# Substitutions in a minibinder against an Aspergillus AA1-like domain protein

The surface covered by this binder ran across several strands of the target, an AA1-like domain-containing protein from Aspergillus, and took in a helical segment and neighbouring loops. The binder was a helical miniprotein of 64 residues. All structures and outcomes here were computed by a predictive model, and none was tested experimentally.

Target sequence: MQLPTLLTTLLITTATTTTAIPTSPKRGTLNPLQISSLTARTLSDLDFGLLNLTLSDPNTDSPPTICNVNWHPTQPVPVSTTVKCYNPAYEVSFPEGLGSHIDRFTLRVQTTNSSALVEQGEVRLDAYTDASQWVCRNRTAEYIKTQCAYSGVLEVAL

Starting binder: MTREEAREYVAKRLVEHMLENVFMDGAQSEEAYSLAADEAIAAGFTDISKEEMEEWAEDIHNNL

The predicted pose of the binder on its target:
């Protein structure tokens, strides 16, 4: 789809309308993705981590989807790994990895080949610089070492 | 072997099943509880009923 100009008229008049650009998606004018119910937990003595979120894409008519990542904190999620959400048009990844320190990480959200749109964005979660938003607590229940939750809706700029 | 050791063993097996299937429905969850209990029995935790160990797995799962 990269070059419809071939079709055209090209230059015939130099003023030909051909390449009307108006149909192109405008980067930076897409609405941000919205993440709600973002939580992460690591478990004591079980080497288990789980991260859950609900993803909404206001740029489509798709209903919200759930994304879930389970991992061994001692065997971090590699930077090259993507995890498909329940709706496989979306996937998440961790550009700096995801290991035992869930109080700080980078979350990337992107579309897959199953999506009609090309979208991607990253957001940093940091309990030290954004403590009122990425709220982490220790030992909140049996087996839970650390539990973090995002307060409100997290927007991911595309 | 203690009850605490048995419960921890069941918890370890449960989380491994959760790693293998992150979107378990109700039937898949019940199967995971049963598998975790069976694995604990095979490991030698035979003084505790399978049914009680399945209840432990469900309780742990519901509180994660």

Each step applied one or two substitutions to the running best and was compared with it.

## F23V

Phe23, in a binder loop, rested against the target's Asn68, Cys85 and Tyr86. Valine in its place was predicted to destabilize the complex greatly. The variant could not be placed reliably and was dropped; a short, branched side chain probably could not cover the same surface as the ring.

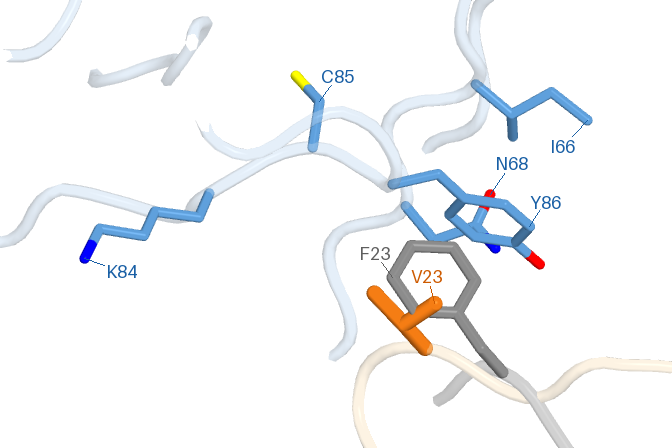
F23V, with the old side chain in gray, the new one in orange, and target residues including Asn68, Cys85 and Tyr86 in blue. In every panel, a dashed line is a polar contact in that particular model; a bond that most other predictions lack is treated as absent in the text.

## R7V

Valine replaced Arg7, which formed a salt bridge from the binder's first helix to the target's Glu142. This variant ranked far worse and was set aside. Its position on the target was uncertain, plausibly because the charge pair had helped anchor the helix.

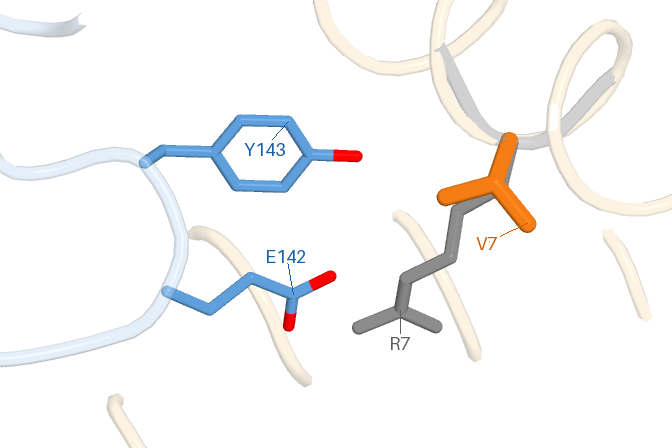
R7V laid onto the earlier design's pose, with target Glu142 and Tyr143.

## R7M and L64D

Arg7, the partner of target Glu142, became methionine, while the binder's terminal Leu64, which touched target Leu43, became aspartate. The pair came out far behind in the prediction. No dependable arrangement emerged, and either the missing positive charge or an acid beside a hydrophobic residue could have been responsible.

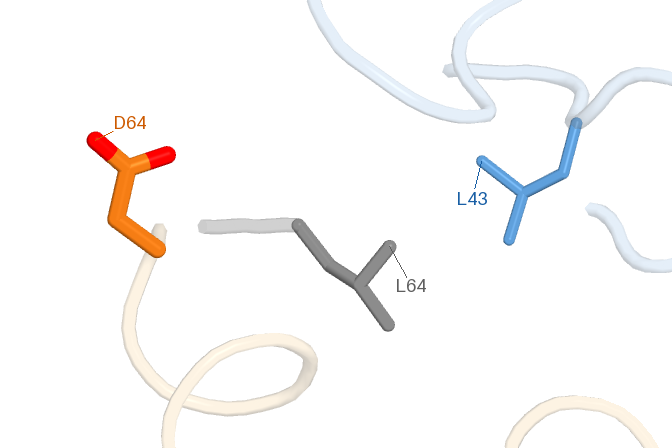
L64D laid onto the earlier design's pose, with target Leu43.

## A11V

Ala11 of the first helix, nestled against the target's Leu46 and Tyr143, was enlarged to valine. The substitution was predicted to diminish binding, so the starting design remained the running best. The variant had no clear placement, suggesting that this spot had little room beyond a methyl group.

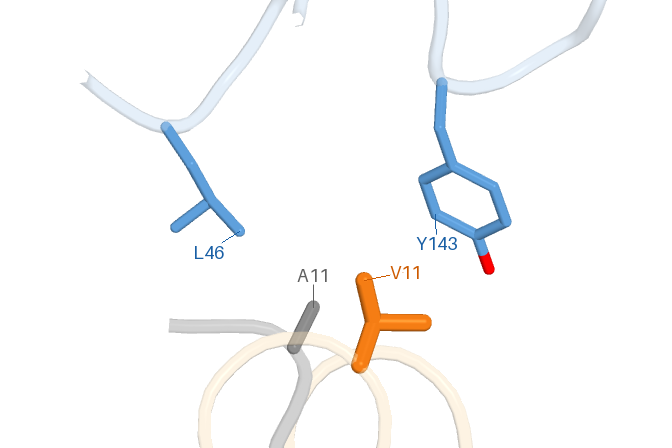
A11V with target Leu46 and Tyr143.

## F23Y

This step added a hydroxyl to the binder's Phe23, the loop ring lying on target Asn68, Cys85 and Tyr86. It was predicted to boost binding greatly, and the variant became the running best.

Tyr23 kept those neighbours, reached the target's Ile66 and Cys67, and hydrogen-bonded to the target backbone at Asn68, Lys84 and Tyr86. The hydroxyl likely secured the ring by pairing with exposed backbone groups, outweighing a lost contact between binder Val15 and target Leu46.

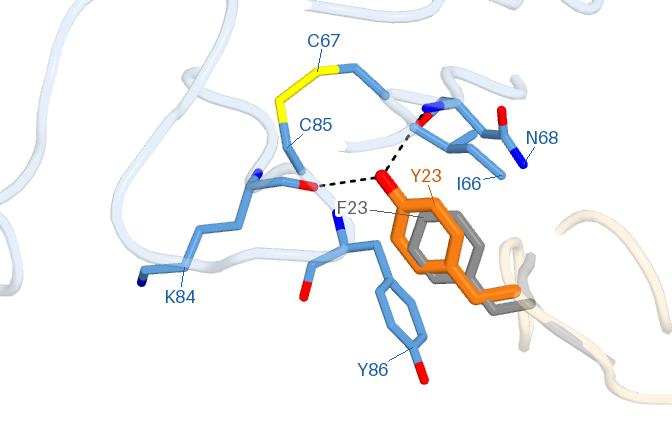
F23Y with target Ile66, Cys67, Asn68, Lys84, Cys85 and Tyr86.

## M18Y

Met18, in the first helix, leaned on target Phe48 and hydrogen-bonded through its backbone to target Asn70. Tyrosine here was predicted to be very damaging and was not kept. The complex could not be modelled with confidence; perhaps a rigid ring did not fit where flexible methionine had.

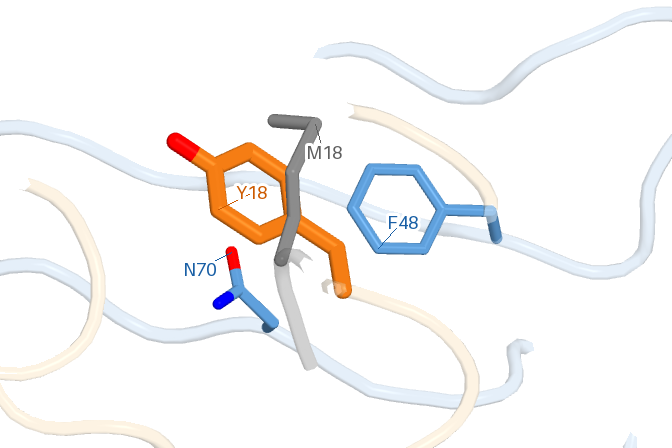
M18Y with target Phe48 and Asn70.

## V22P

Proline replaced Val22 in the binder loop, which by now touched the target's Asn68 and Asn70 and made a backbone hydrogen bond to Asn68. The variant ranked better and was carried forward. Pro22 kept both interactions with Asn68 but gave up Asn70. The contacts did not explain the gain, though proline's restricted backbone may have steadied the loop next to Tyr23.

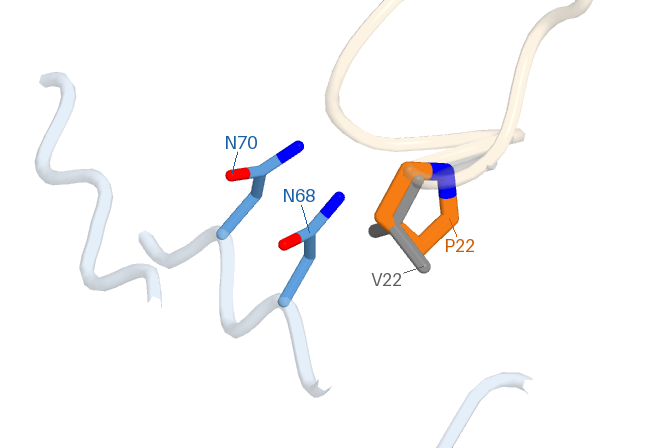
V22P with target Asn68 and Asn70.

## E8Y and P22Y

Tyrosines replaced both Glu8, on the first helix near the target's similarly charged Asp45, and Pro22, which sat against target Asn68. Together they were predicted to destabilize the complex severely, and neither was retained.

Tyr8 met Asp45, and Tyr22 contacted target Val83 instead of Asn68. Binder Tyr23 lost its contact with target Cys67 and its hydrogen bond to Asn68, and binder Ala11 parted from target Leu46. A disturbed loop was a likely cause, although the substitutions were not tested separately.

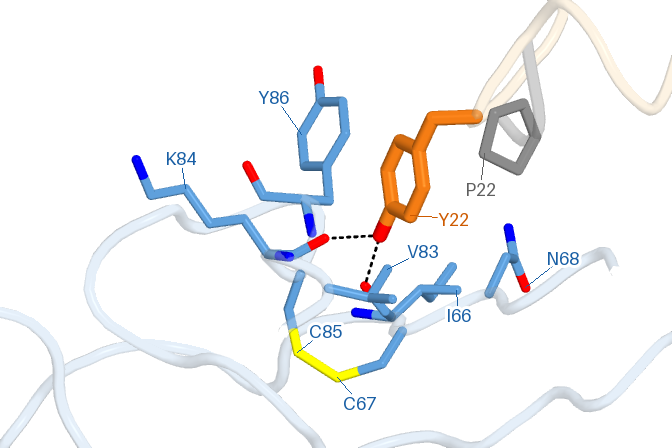
P22Y with target residues including Cys67, Asn68 and Val83.

## E8F and E16A

In the first helix, Glu8, still close to target Asp45, became phenylalanine, and Glu16, which only grazed target His72, became alanine. The combination was predicted to be advantageous and became the running best.

Phe8 lay against the target's Asp45, Leu46 and Tyr143, while Ala16 had no consistent partner. Binder Arg7 gained close contact with target Glu142, and binder Val15 regained Leu46. Trading charge repulsion for aromatic packing was a plausible explanation, but the credit belonged to the pair.

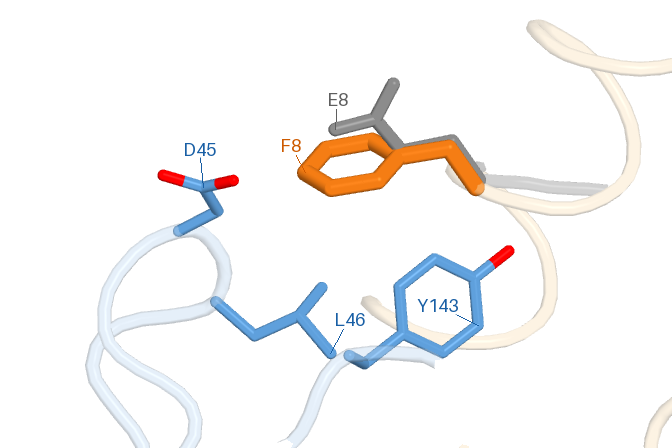
E8F with target Asp45, Leu46 and Tyr143.

## R7K

Lysine preserved the charge of binder Arg7, which lay along target Glu142 and formed a salt bridge with it. The variant came out behind in the prediction and was dropped.

Lys7 only brushed the target's Glu142 and Tyr143. Binder Phe8 lost Tyr143 and binder Val15 lost target Leu46, although binder Asp59 also no longer sat near the like charge of Glu142. Charge alone seemed insufficient, and arginine's reach and broad guanidinium group probably mattered.

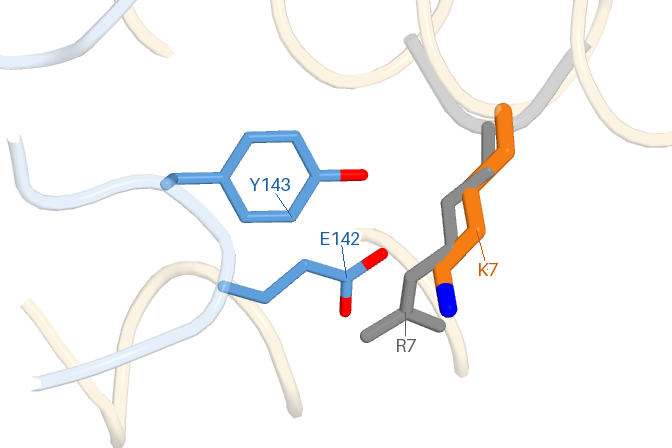
R7K with target Glu142 and Tyr143.

## L19A

Leu19, in the first helix, contacted the target's Phe48, Asn70, Trp71 and His72. Trimming it to alanine was predicted to diminish binding, so leucine stayed. Ala19 hardly reached Phe48 and Asn70, and binder Val15 lost target Leu46. A new backbone hydrogen bond from binder Leu64 to target Arg41 apparently did not make up for leaving this largely aromatic patch uncovered.

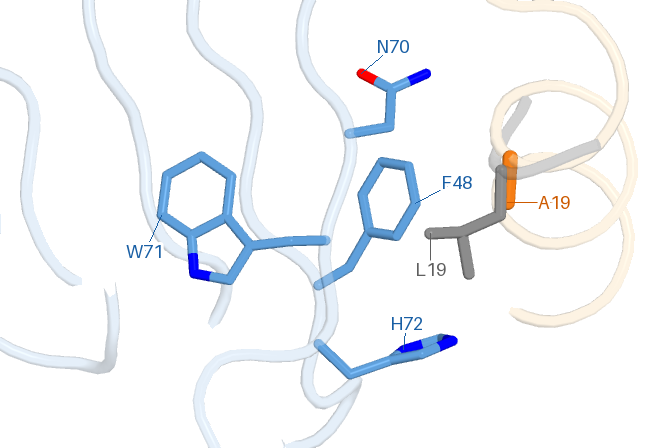
L19A with target Phe48, Asn70, Trp71 and His72.

## F8I and Y23M

Isoleucine replaced binder Phe8, which touched target Asp45, Leu46 and Tyr143, and methionine replaced binder Tyr23, with its hydrogen bonds to the target backbone. The result ranked far worse and was discarded.

Ile8 made only glancing contact with Tyr143, Met23 kept just target Tyr86, and binder Arg7 lay less snugly against target Glu142. Binder Pro22 picked up target Asn70, and the backbone of binder Leu64 bonded to target Arg41. These gains seemed too small to offset the missing rings, whose separate costs were unknown.

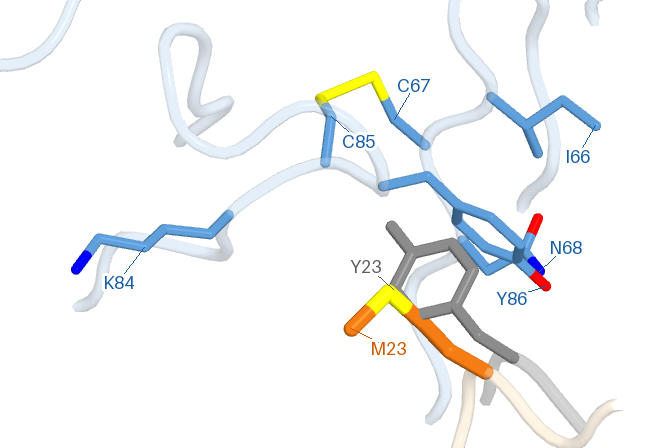
Y23M with target residues including Asn68, Lys84 and Tyr86.

## V15W

Val15, on the first helix against the target's Leu46 and Phe48, became tryptophan. This was predicted to be highly damaging, and valine was retained. The binder adopted a different pose in which Trp15 had no lasting contact with the target, suggesting that the indole was too large for the original interface.

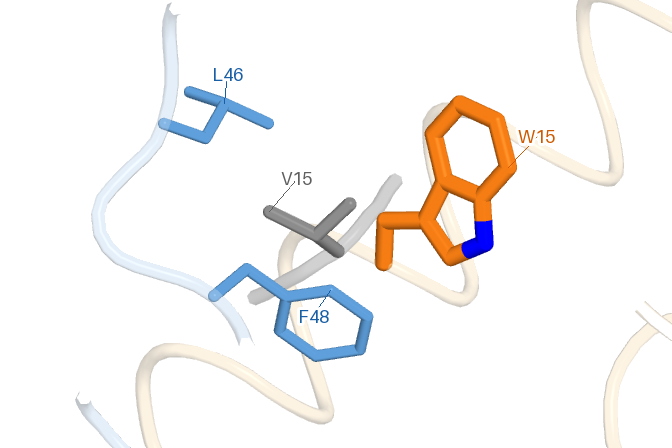
V15W with target Leu46 and Phe48.

## L64I

The binder's last residue, Leu64, touched target Leu43. Isoleucine there was predicted to be tolerated, ranking about the same and leaving the running best unchanged. Ile64 kept Leu43 and added a backbone hydrogen bond to target Arg41 without evident benefit. Either hydrophobic isomer appeared to serve at the chain end.

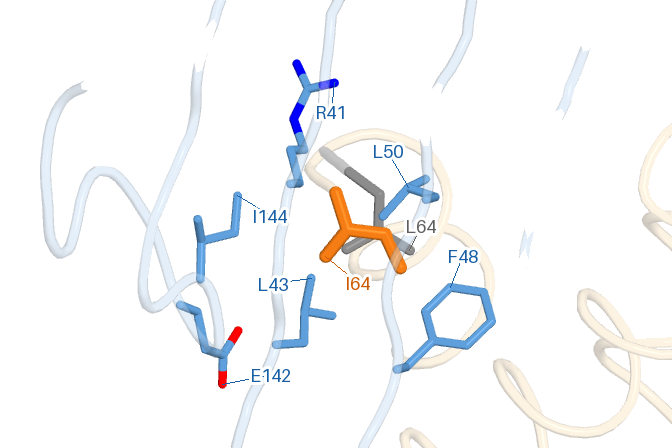
L64I with target residues including Arg41 and Leu43.

## P22Y and L64R

Binder Pro22, beside target Asn68, became tyrosine, and binder Leu64, beside target Leu43, became arginine. In the prediction this variant came out far behind the running best, and its placement was unreliable. Tyrosine at position 22 had now appeared in two poor variants, but never alone, so the charge introduced near Leu43 might also have contributed.

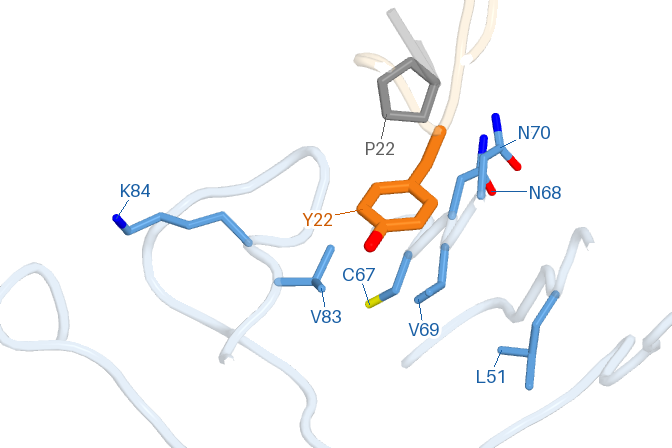
P22Y laid onto the earlier design's pose, with target residues including Asn68, Asn70 and Val83.

## R7G and M18L

This step put glycine at binder Arg7, the partner of target Glu142, and leucine at binder Met18, which met target Phe48 and Asn70. The pair was predicted to diminish binding sharply and was not kept. No trustworthy complex resulted. Glycine removed the charge and may have loosened the helix, while the effect of leucine could not be separated out.

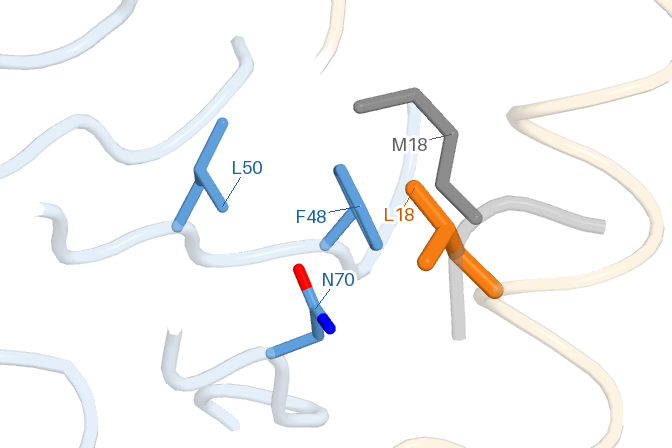
M18L with target Phe48, Leu50 and Asn70.

## I60K

Ile60, in the binder's third helix, rested on target Tyr143. With lysine there, the design ranked far worse and was set aside. The binder sat differently, and Lys60 found no stable partner on the target. A flexible, charged side chain was probably a poor replacement for a compact hydrophobic one against this ring.

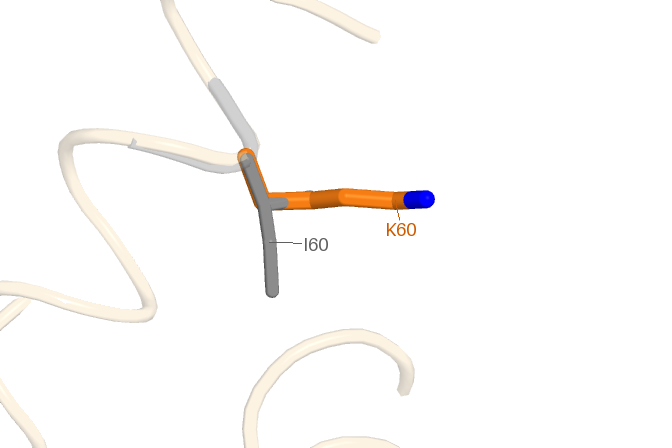
I60K with the old binder laid onto the new pose and no target residue near enough to draw.

## Y23G

Glycine replaced binder Tyr23, which spanned target Ile66 to Asn68 and Lys84 to Tyr86. The substitution was predicted to destabilize the complex markedly, so tyrosine stayed. Gly23 scarcely met Asn68 and Tyr86, and binder Pro22 lost its backbone hydrogen bond to Asn68. The tyrosine thus seemed to hold its neighbour in place as well.

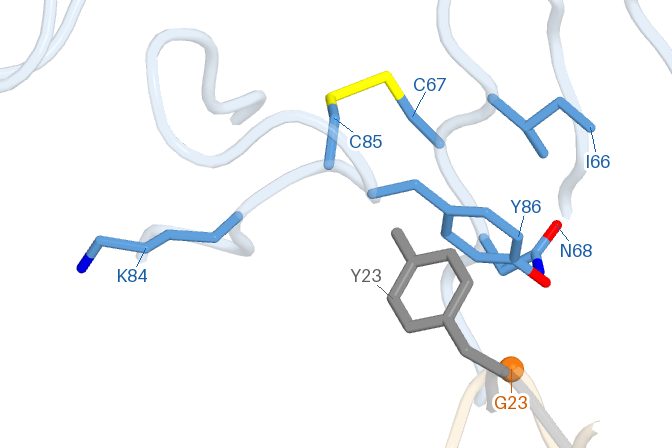
Y23G with target residues including Asn68, Cys85 and Tyr86.

## M18T and I60H

Threonine replaced binder Met18, next to target Phe48 and Asn70, and histidine replaced binder Ile60, next to target Tyr143. The two together were predicted to be severely damaging and were dropped. The binding arrangement was left uncertain. Both put more polar side chains against aromatic target residues, and either could have caused the decline.

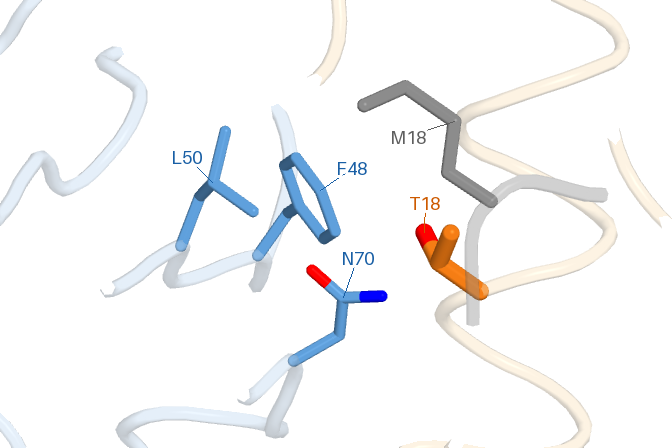
M18T with target Phe48, Leu50 and Asn70.

## The resulting design

The overall best carried E8F, E16A, V22P and F23Y. It ranked far better than the start, and its interface was predicted with confidence.

Final binder: MTREEARFYVAKRLVAHMLENPYMDGAQSEEAYSLAADEAIAAGFTDISKEEMEEWAEDIHNNL

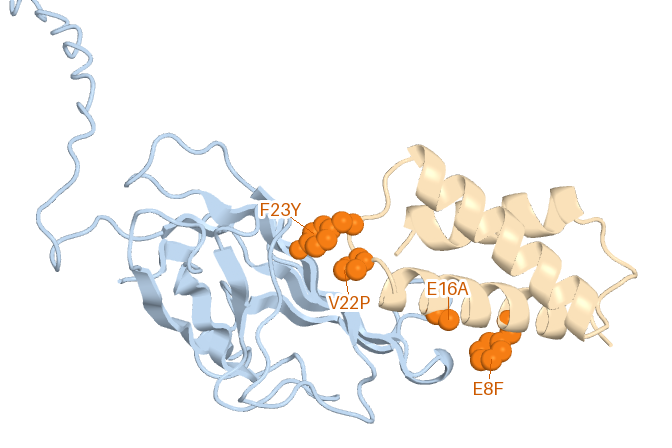
The whole final complex, with the target in pale blue, the binder in pale orange and side chains that differ from the start as orange spheres.

## What the predictions favored

In the binder loop, the predictions favored tyrosine at position 23, whose ring covered the target around Asn68 and Tyr86 and whose hydroxyl could bond to the backbone there. Phenylalanine, valine and glycine all did much less well. Proline was preferred to valine at position 22.

Along the first helix, they favored arginine at position 7 for target Glu142, a small residue at 11 against target Leu46 and Tyr143, and a compact hydrophobic one at 15. Methionine at 18 and leucine at 19 covered target Phe48 and its surroundings. Phenylalanine at 8 with alanine at 16 was preferred to the two glutamates, with the ring lying near target Asp45. Toward the binder's end, isoleucine at 60 suited target Tyr143, and leucine or isoleucine at 64 suited target Leu43.

The predictions argued against added bulk at binder positions 11 and 15, tyrosine at 18, shortened side chains at 19 and 23, lysine at 60, and replacing Arg7 even with lysine. Tyrosine at 22 and charged residues at 64 were also suspect, although they were tried only alongside other substitutions.